# Editing a minibinder against a cyanobacterial response regulatory domain

The target was a response regulatory domain-containing protein from Cyanobacteriota, possibly a single domain of it: MALVLIIDDAAFSRRMIRKFLQVDGYEILEASNGREGLEMVHKHQPNCVLADILMPEMNGFEFLQALQDEQLKIPTIIISADIQDGSRNQSYQLGAVNFINKPPKESELRAAVQQVLNTKE

The starting design was an 89-residue minibinder: MEERRRRRVLEFLLRFIEEMGREYGLPREAVEGLRREIRKNARILSADELGEYALRLIDWYYAGLGDPSMEEPYRKVYEKLKRELKRFR

The two are predicted to dock like this:
Amino acid sequence: MALVLIIDDAAFSRRMIRKFLQVDGYEILEASNGREGLEMVHKHQPNCVLADILMPEMNGFEFLQALQDEQLKIPTIIISADIQDGSRNQSYQLGAVNFINKPPKESELRAAVQQVLNTKE
Amino acid sequence: MEERRRRRVLEFLLRFIEEMGREYGLPREAVEGLRREIRKNARILSADELGEYALRLIDWYYAGLGDPSMEEPYRKVYEKLKRELKRFR
Repeated sequence: MALVLIIDDAAFSRRMIRKFLQVDGYEILEASNGREGLEMVHKHQPNCVLADILMPEMNGFEFLQALQDEQLKIPTIIISADIQDGSRNQSYQLGAVNFINKPPKESELRAAVQQVLNTKE
Repeated sequence: MEERRRRRVLEFLLRFIEEMGREYGLPREAVEGLRREIRKNARILSADELGEYALRLIDWYYAGLGDPSMEEPYRKVYEKLKRELKRFR
């Protein structure tokens, strides 16, 4: 059973994303900012992370940077309302494996997560 | 000028969602979530992008509810917002 961590400071957004992913049978963890997200990564070793960029305490770029600094290979998908190419490019430079515009459509979100979890070597 | 326009659109959206949520009976938590998400992302979107984001959020919240009885309320709010946003172009 794959373990997916959702990092977003908006409780309703986390609830919506969880609801879309539950049909695929993942175990879902939630965090409300990047620092909590990083603690959950250390504690639970999720198979996939979904992270917003705009969050208090530690934003999504800082979260990606922390993973990179610690050499943690946790596939992370950024979900962001920012439509500028700069944020997309920065996310990939910091190690994100995908970038989805908010709000994510159910089919797009499920496909992206499944692609990450089905990727082998 | 663009910053003033963005602020005007943001203030309108926050009021619109609150008022239309009451008028069409949208769930309280959905109204609060929409307003929070719009306020959170306002500074990284242009005025036009913010309006479009709000429309997409309304659709998204409806899709996530899975409640067919809410189709008409959300559609009415969506269509009314779409018309109102034309005034900001």

The site on the target included an acidic cluster (Asp8, Asp9, Asp52) near Lys102, a helix bearing Phe12, Ser13, Met16 and Phe20, and loops carrying Leu54, Ala81 and Pro103. The binder's second and third helices lay across it.

All structures and effects on binding were computed from modelled complexes, and nothing was measured. Each trial edited the running best, initially the starting design. Edited residues are always the binder's.

## Trial 1

Aspartate in place of Glu29 and leucine in place of Lys40 came out far behind in the prediction. Both sat on the second helix. Asp29 kept the old contacts, but Leu40 gave up lysine's salt bridges to target Asp8, Asp9 and Asp52. Leaving that cluster without its positive partner was the likely cost, though the shorter Asp29 may have contributed.

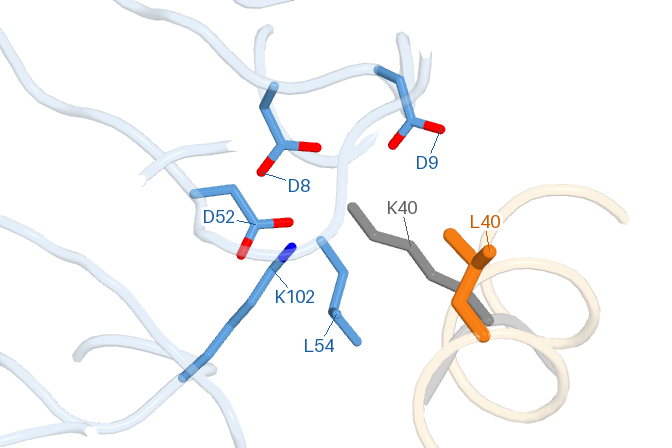
Leucine in place of Lys40, old side chain gray and new orange, with target Asp8, Asp9, Asp52, Leu54 and Lys102 in blue. In every panel, a dashed line is a polar contact in that particular model; the text goes by what most predictions agree on, which may be fewer bonds.

## Trial 2

With asparagine in place of Arg36 and arginine in place of Leu57, predicted affinity decreased sharply. Arg36 had formed a salt bridge with target Asp9, and Leu57 had rested against target Pro103. The variant could not be placed reliably, so a lost charge pair and a disrupted nonpolar contact are only plausible explanations.

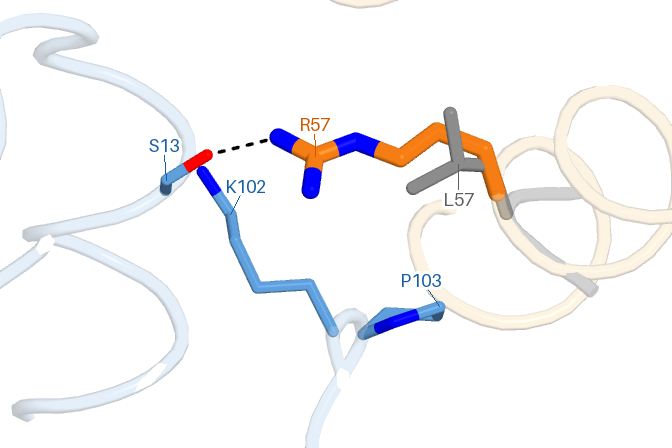
Arginine in place of Leu57, near target Ser13, Lys102 and Pro103.

## Trial 3

Phenylalanine in place of Ile44 and alanine in place of Glu49 made a poorer predicted binder. Phe44 still met target Leu54 and Asp82, but Ala49 no longer reached target Ile83. Binder Arg36 also lost its salt bridge, and either loss could have mattered.

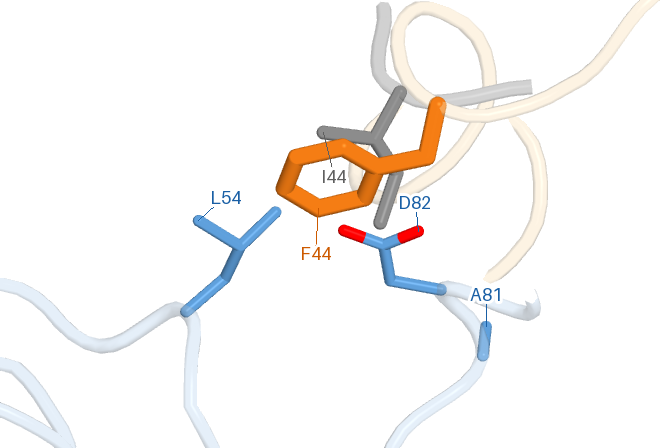
Phenylalanine in place of Ile44, beside target Leu54, Ala81 and Asp82.

## Trial 4

Glutamine in place of Glu37 and alanine in place of Tyr53 fell far behind in the prediction. Glu37 had paired with target Lys102 and hydrogen-bonded to target Ser13, while Tyr53 covered target Ala81, Lys102 and Pro103. No dependable binding arrangement emerged, perhaps because the target lysine lost both a countercharge and an aromatic neighbour.

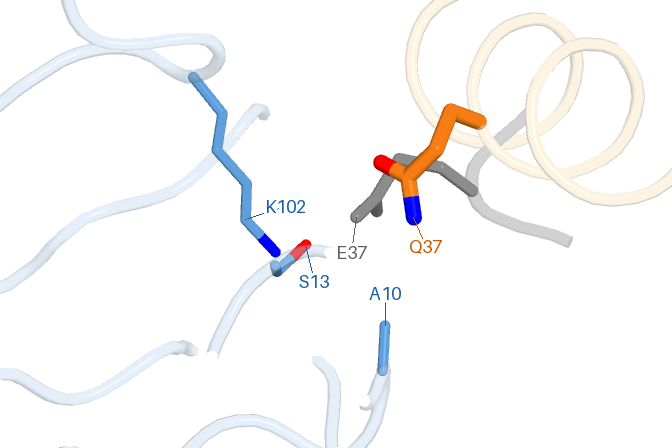
Glutamine in place of Glu37, with target Ala10, Ser13 and Lys102.

## Trial 5

Lysine in place of Glu49 and glutamate in place of Arg56 left predicted affinity about level, and neither was kept. Lys49 only grazed target Ile83, while Glu56 leaned on target Pro103 as arginine had. Neither original residue had a salt bridge to the target, which may explain why these third-helix charge reversals were tolerated together.

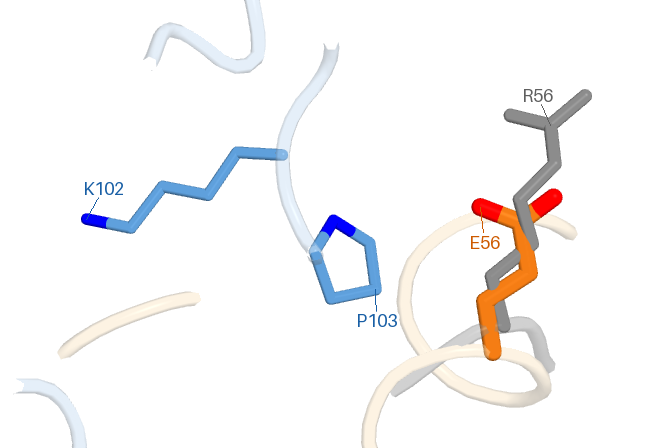
Glutamate in place of Arg56, beside target Lys102 and Pro103.

## Trial 6

Predicted affinity dropped steeply with leucine in place of Lys40 and isoleucine in place of Arg43. Position 43 had no stable target contact before or after, while Leu40 again forfeited the salt bridges to the acidic cluster. As in trial 1, binder Arg36 lost its hydrogen bond to the backbone of target Asp9. The repetition pointed toward the loss of Lys40.

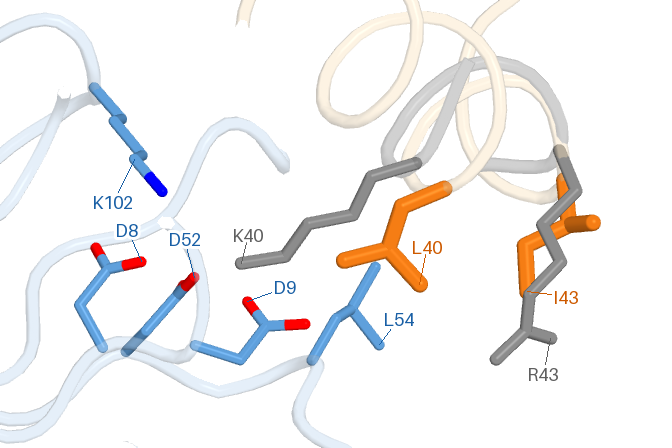
Leucine in place of Lys40 and isoleucine in place of Arg43, with target Asp8, Asp9 and Asp52.

## Trial 7

Tyrosine in place of Asn41 and methionine in place of Leu57 roughly tied with the running best in the prediction and were not carried forward. Tyr41 kept the contact with target Ala81, reached target Leu54 and Lys102, and hydrogen-bonded to target Asp52. Met57 added target Phe12, while binder Lys40 lost its packing against target Asp9. More contacts did not by themselves mean a better design.

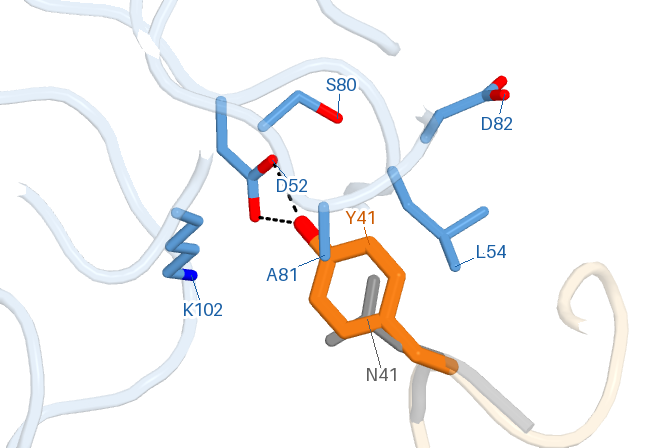
Tyrosine in place of Asn41, among target Asp52, Leu54, Ala81 and Lys102.

## Trial 8

Tryptophan in place of Glu37 and phenylalanine in place of Leu57 gave a much poorer predicted binder. Its position on the target was uncertain. Tryptophan could not replace glutamate's salt bridge to target Lys102, and the two bulkier side chains may have crowded the region around that lysine.

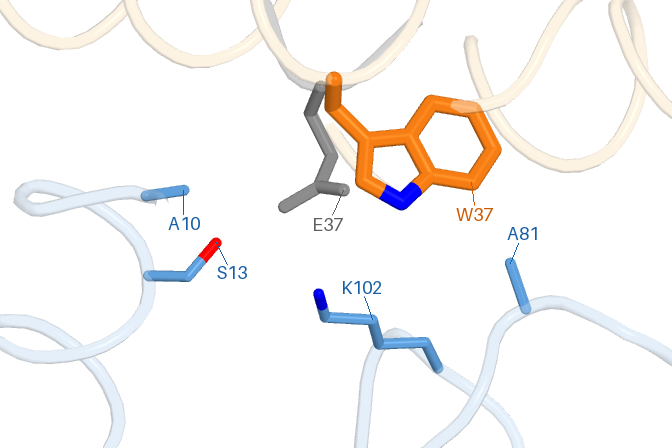
Tryptophan in place of Glu37, overlaid on the earlier design's pose, with target Ala10, Ser13, Ala81 and Lys102.

## Trial 9

With arginine in place of Lys40 and tyrosine in place of Leu57, the design came out far behind in the prediction. There was no trustworthy model of the new contacts. Arginine kept the charge, but its broad tip may have fitted the acidic cluster poorly, or tyrosine may have been too large beside target Pro103.

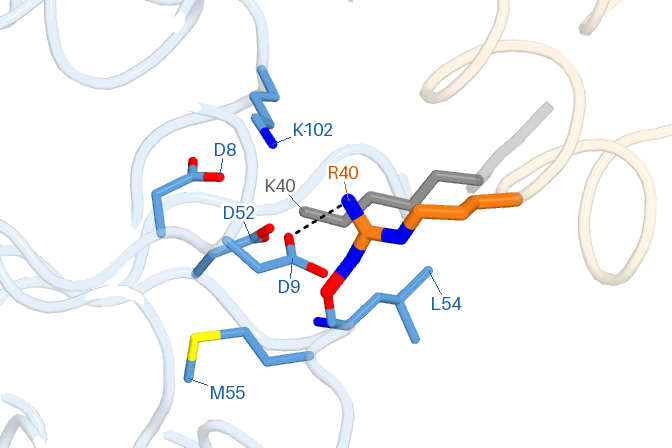
Arginine in place of Lys40, with target Asp8, Asp9, Asp52 and Leu54.

## Trial 10

With phenylalanine in place of Trp60 and alanine in place of Gly64, predicted affinity increased greatly, and this became the running best. On the third helix, Phe60 retained most of tryptophan's packing, including target Met16, Phe20 and Pro103, but lost the hydrogen bond to the backbone of target Pro104. Ala64 traded glycine's backbone hydrogen bond with target Lys19 for contact with target Met16 and Phe20.

Nearby, binder Tyr61 gained a hydrogen bond to target Ser13. A smaller ring and an added methyl group probably fitted this nonpolar patch more snugly, though neither edit was tested alone.

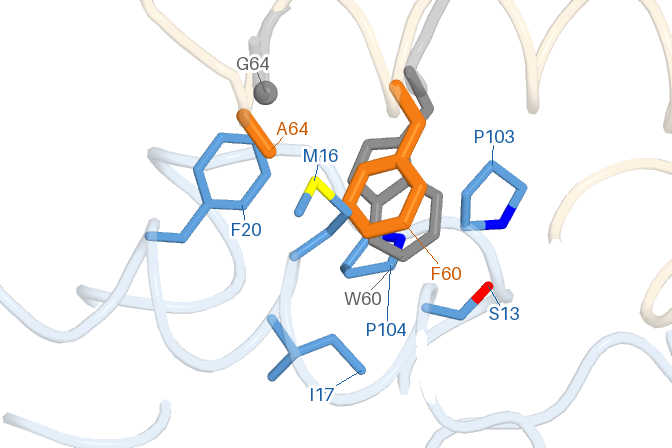
Phenylalanine in place of Trp60 and alanine in place of Gly64, against target Met16, Phe20, Pro103 and Pro104.

## Trial 11

Tyrosine in place of Arg56 and valine in place of Leu65 landed far behind the new running best in the prediction. Arg56 had lain against target Pro103, and Leu65 had only brushed target Met16. The variant had no reliable placement, and those modest contacts did not explain so large a drop.

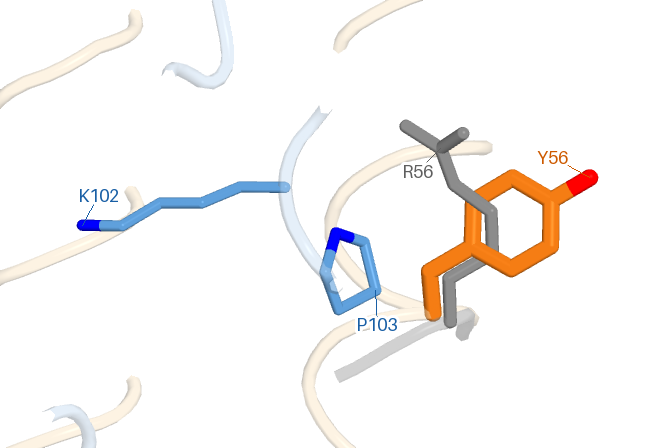
Tyrosine in place of Arg56, near target Lys102 and Pro103.

## Trial 12

Glutamine in place of Glu37 and histidine in place of Lys40 caused a large decrease in predicted affinity. The complex was too uncertain to read new contacts from. Glutamine is neutral and histidine mostly so, which suggested that the salt bridges to target Lys102 and the acidic cluster had been lost together.

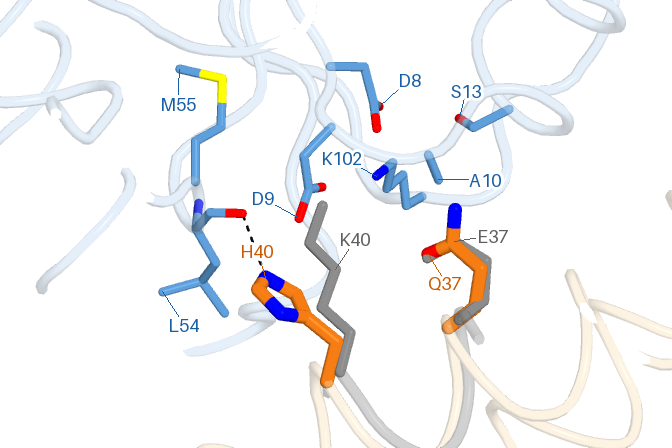
Histidine in place of Lys40 and glutamine in place of Glu37, with target Asp8, Asp9, Ser13 and Lys102.

## Trial 13

Lysine in place of Phe60 and threonine in place of Tyr61 produced a far poorer predicted binder. Lys60 lost target Ser13, Phe20 and Pro104 and lay against the like-charged target Lys105. Thr61 kept only target Phe12, losing target Met16 and the hydrogen bond to target Ser13. This largely nonpolar surface seemed to prefer aromatic cover.

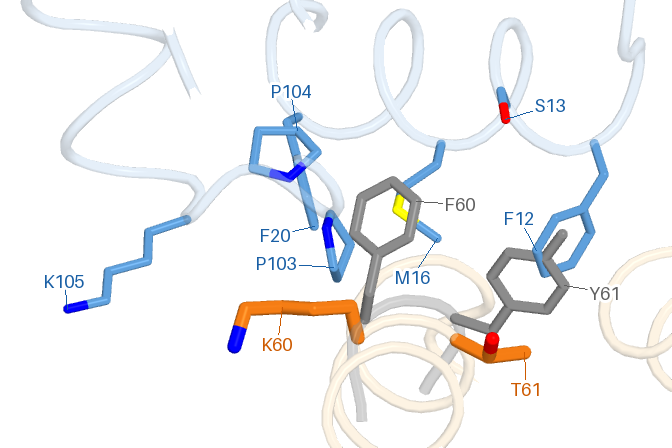
Lysine in place of Phe60 and threonine in place of Tyr61, with target Phe12, Met16, Phe20 and Lys105.

## Trial 14

Histidine in place of Tyr24 and phenylalanine in place of Tyr53 came out ahead in the prediction, and both joined the running best. Position 24, on the first helix, made no lasting target contact in either form. Phe53 covered target Ala81, Lys102 and Pro103 just as tyrosine had. The hydroxyl appeared dispensable, but the unchanged contacts did not reveal which edit helped.

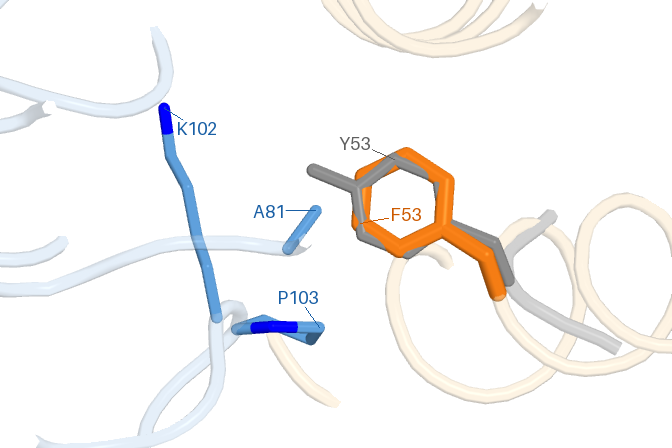
Phenylalanine in place of Tyr53, against target Ala81, Lys102 and Pro103.

## Trial 15

Predicted affinity decreased markedly with aspartate in place of Glu29 and methionine in place of Leu34. Asp29 still touched target Phe12 and paired with target Arg15, and position 34 remained without a consistent target contact. Binder Tyr61 lost its packing on target Ser13, a small change that left the size of the drop unexplained.

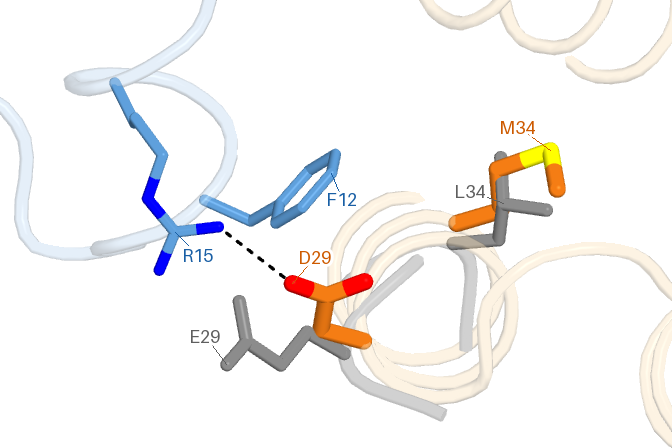
Aspartate in place of Glu29 and methionine in place of Leu34, with target Phe12 and Arg15.

## Trial 16

Methionine in place of Leu34 and glycine in place of Ala54 made a much poorer predicted binder. Neither position held a stable target contact, yet binder Glu37 and Phe60 both lost packing against target Ser13. Glycine may have loosened the third helix, or methionine, shared with trial 15, may have shifted the helices.

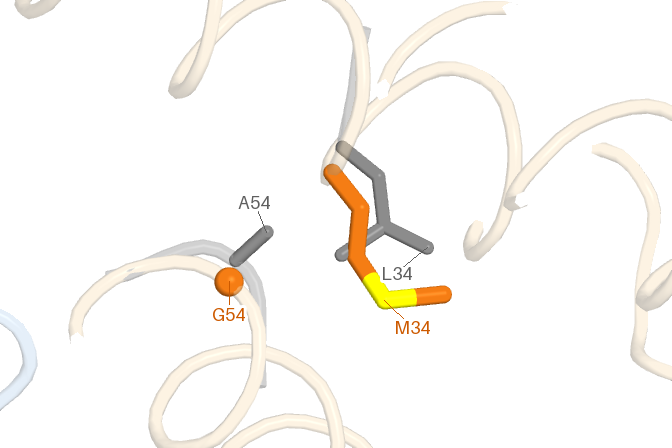
Methionine in place of Leu34 and glycine in place of Ala54, with no target residue near enough to draw.

## The final design

The overall best was the design from trial 14, far ahead of the start in the prediction. It carried histidine in place of Tyr24, phenylalanine in place of both Tyr53 and Trp60, and alanine in place of Gly64.

Final sequence: MEERRRRRVLEFLLRFIEEMGREHGLPREAVEGLRREIRKNARILSADELGEFALRLIDFYYAALGDPSMEEPYRKVYEKLKRELKRFR

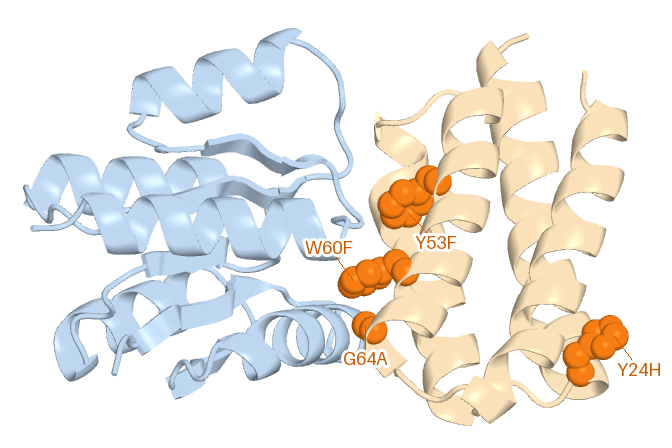
The whole final complex, target pale blue and binder pale orange, with side chains that differ from the start as orange spheres.

## What this target wants from a binder

On the binder's second helix, the predictions favored matched charges: Lys40 for the target's acidic cluster, Arg36 for target Asp9 and Glu37 for target Lys102. On the third helix, they favored well-fitted nonpolar groups: Phe53 and Leu57 against target Pro103, and Phe60 with a small Ala64 against target Met16 and Phe20. Binder Tyr61 supplied both a ring and a hydrogen bond to target Ser13.

Because edits came in pairs, the warnings are inferences. The predictions argued against replacing binder Lys40, even with arginine, neutralizing Glu37, or exchanging the rings at 60 and 61 for polar side chains. Binder position 57 tolerated methionine, while variants with arginine or an aromatic there fared badly. So did those with aspartate at 29, methionine at 34 or glycine at 54, so even conservative edits and positions off the interface deserve caution.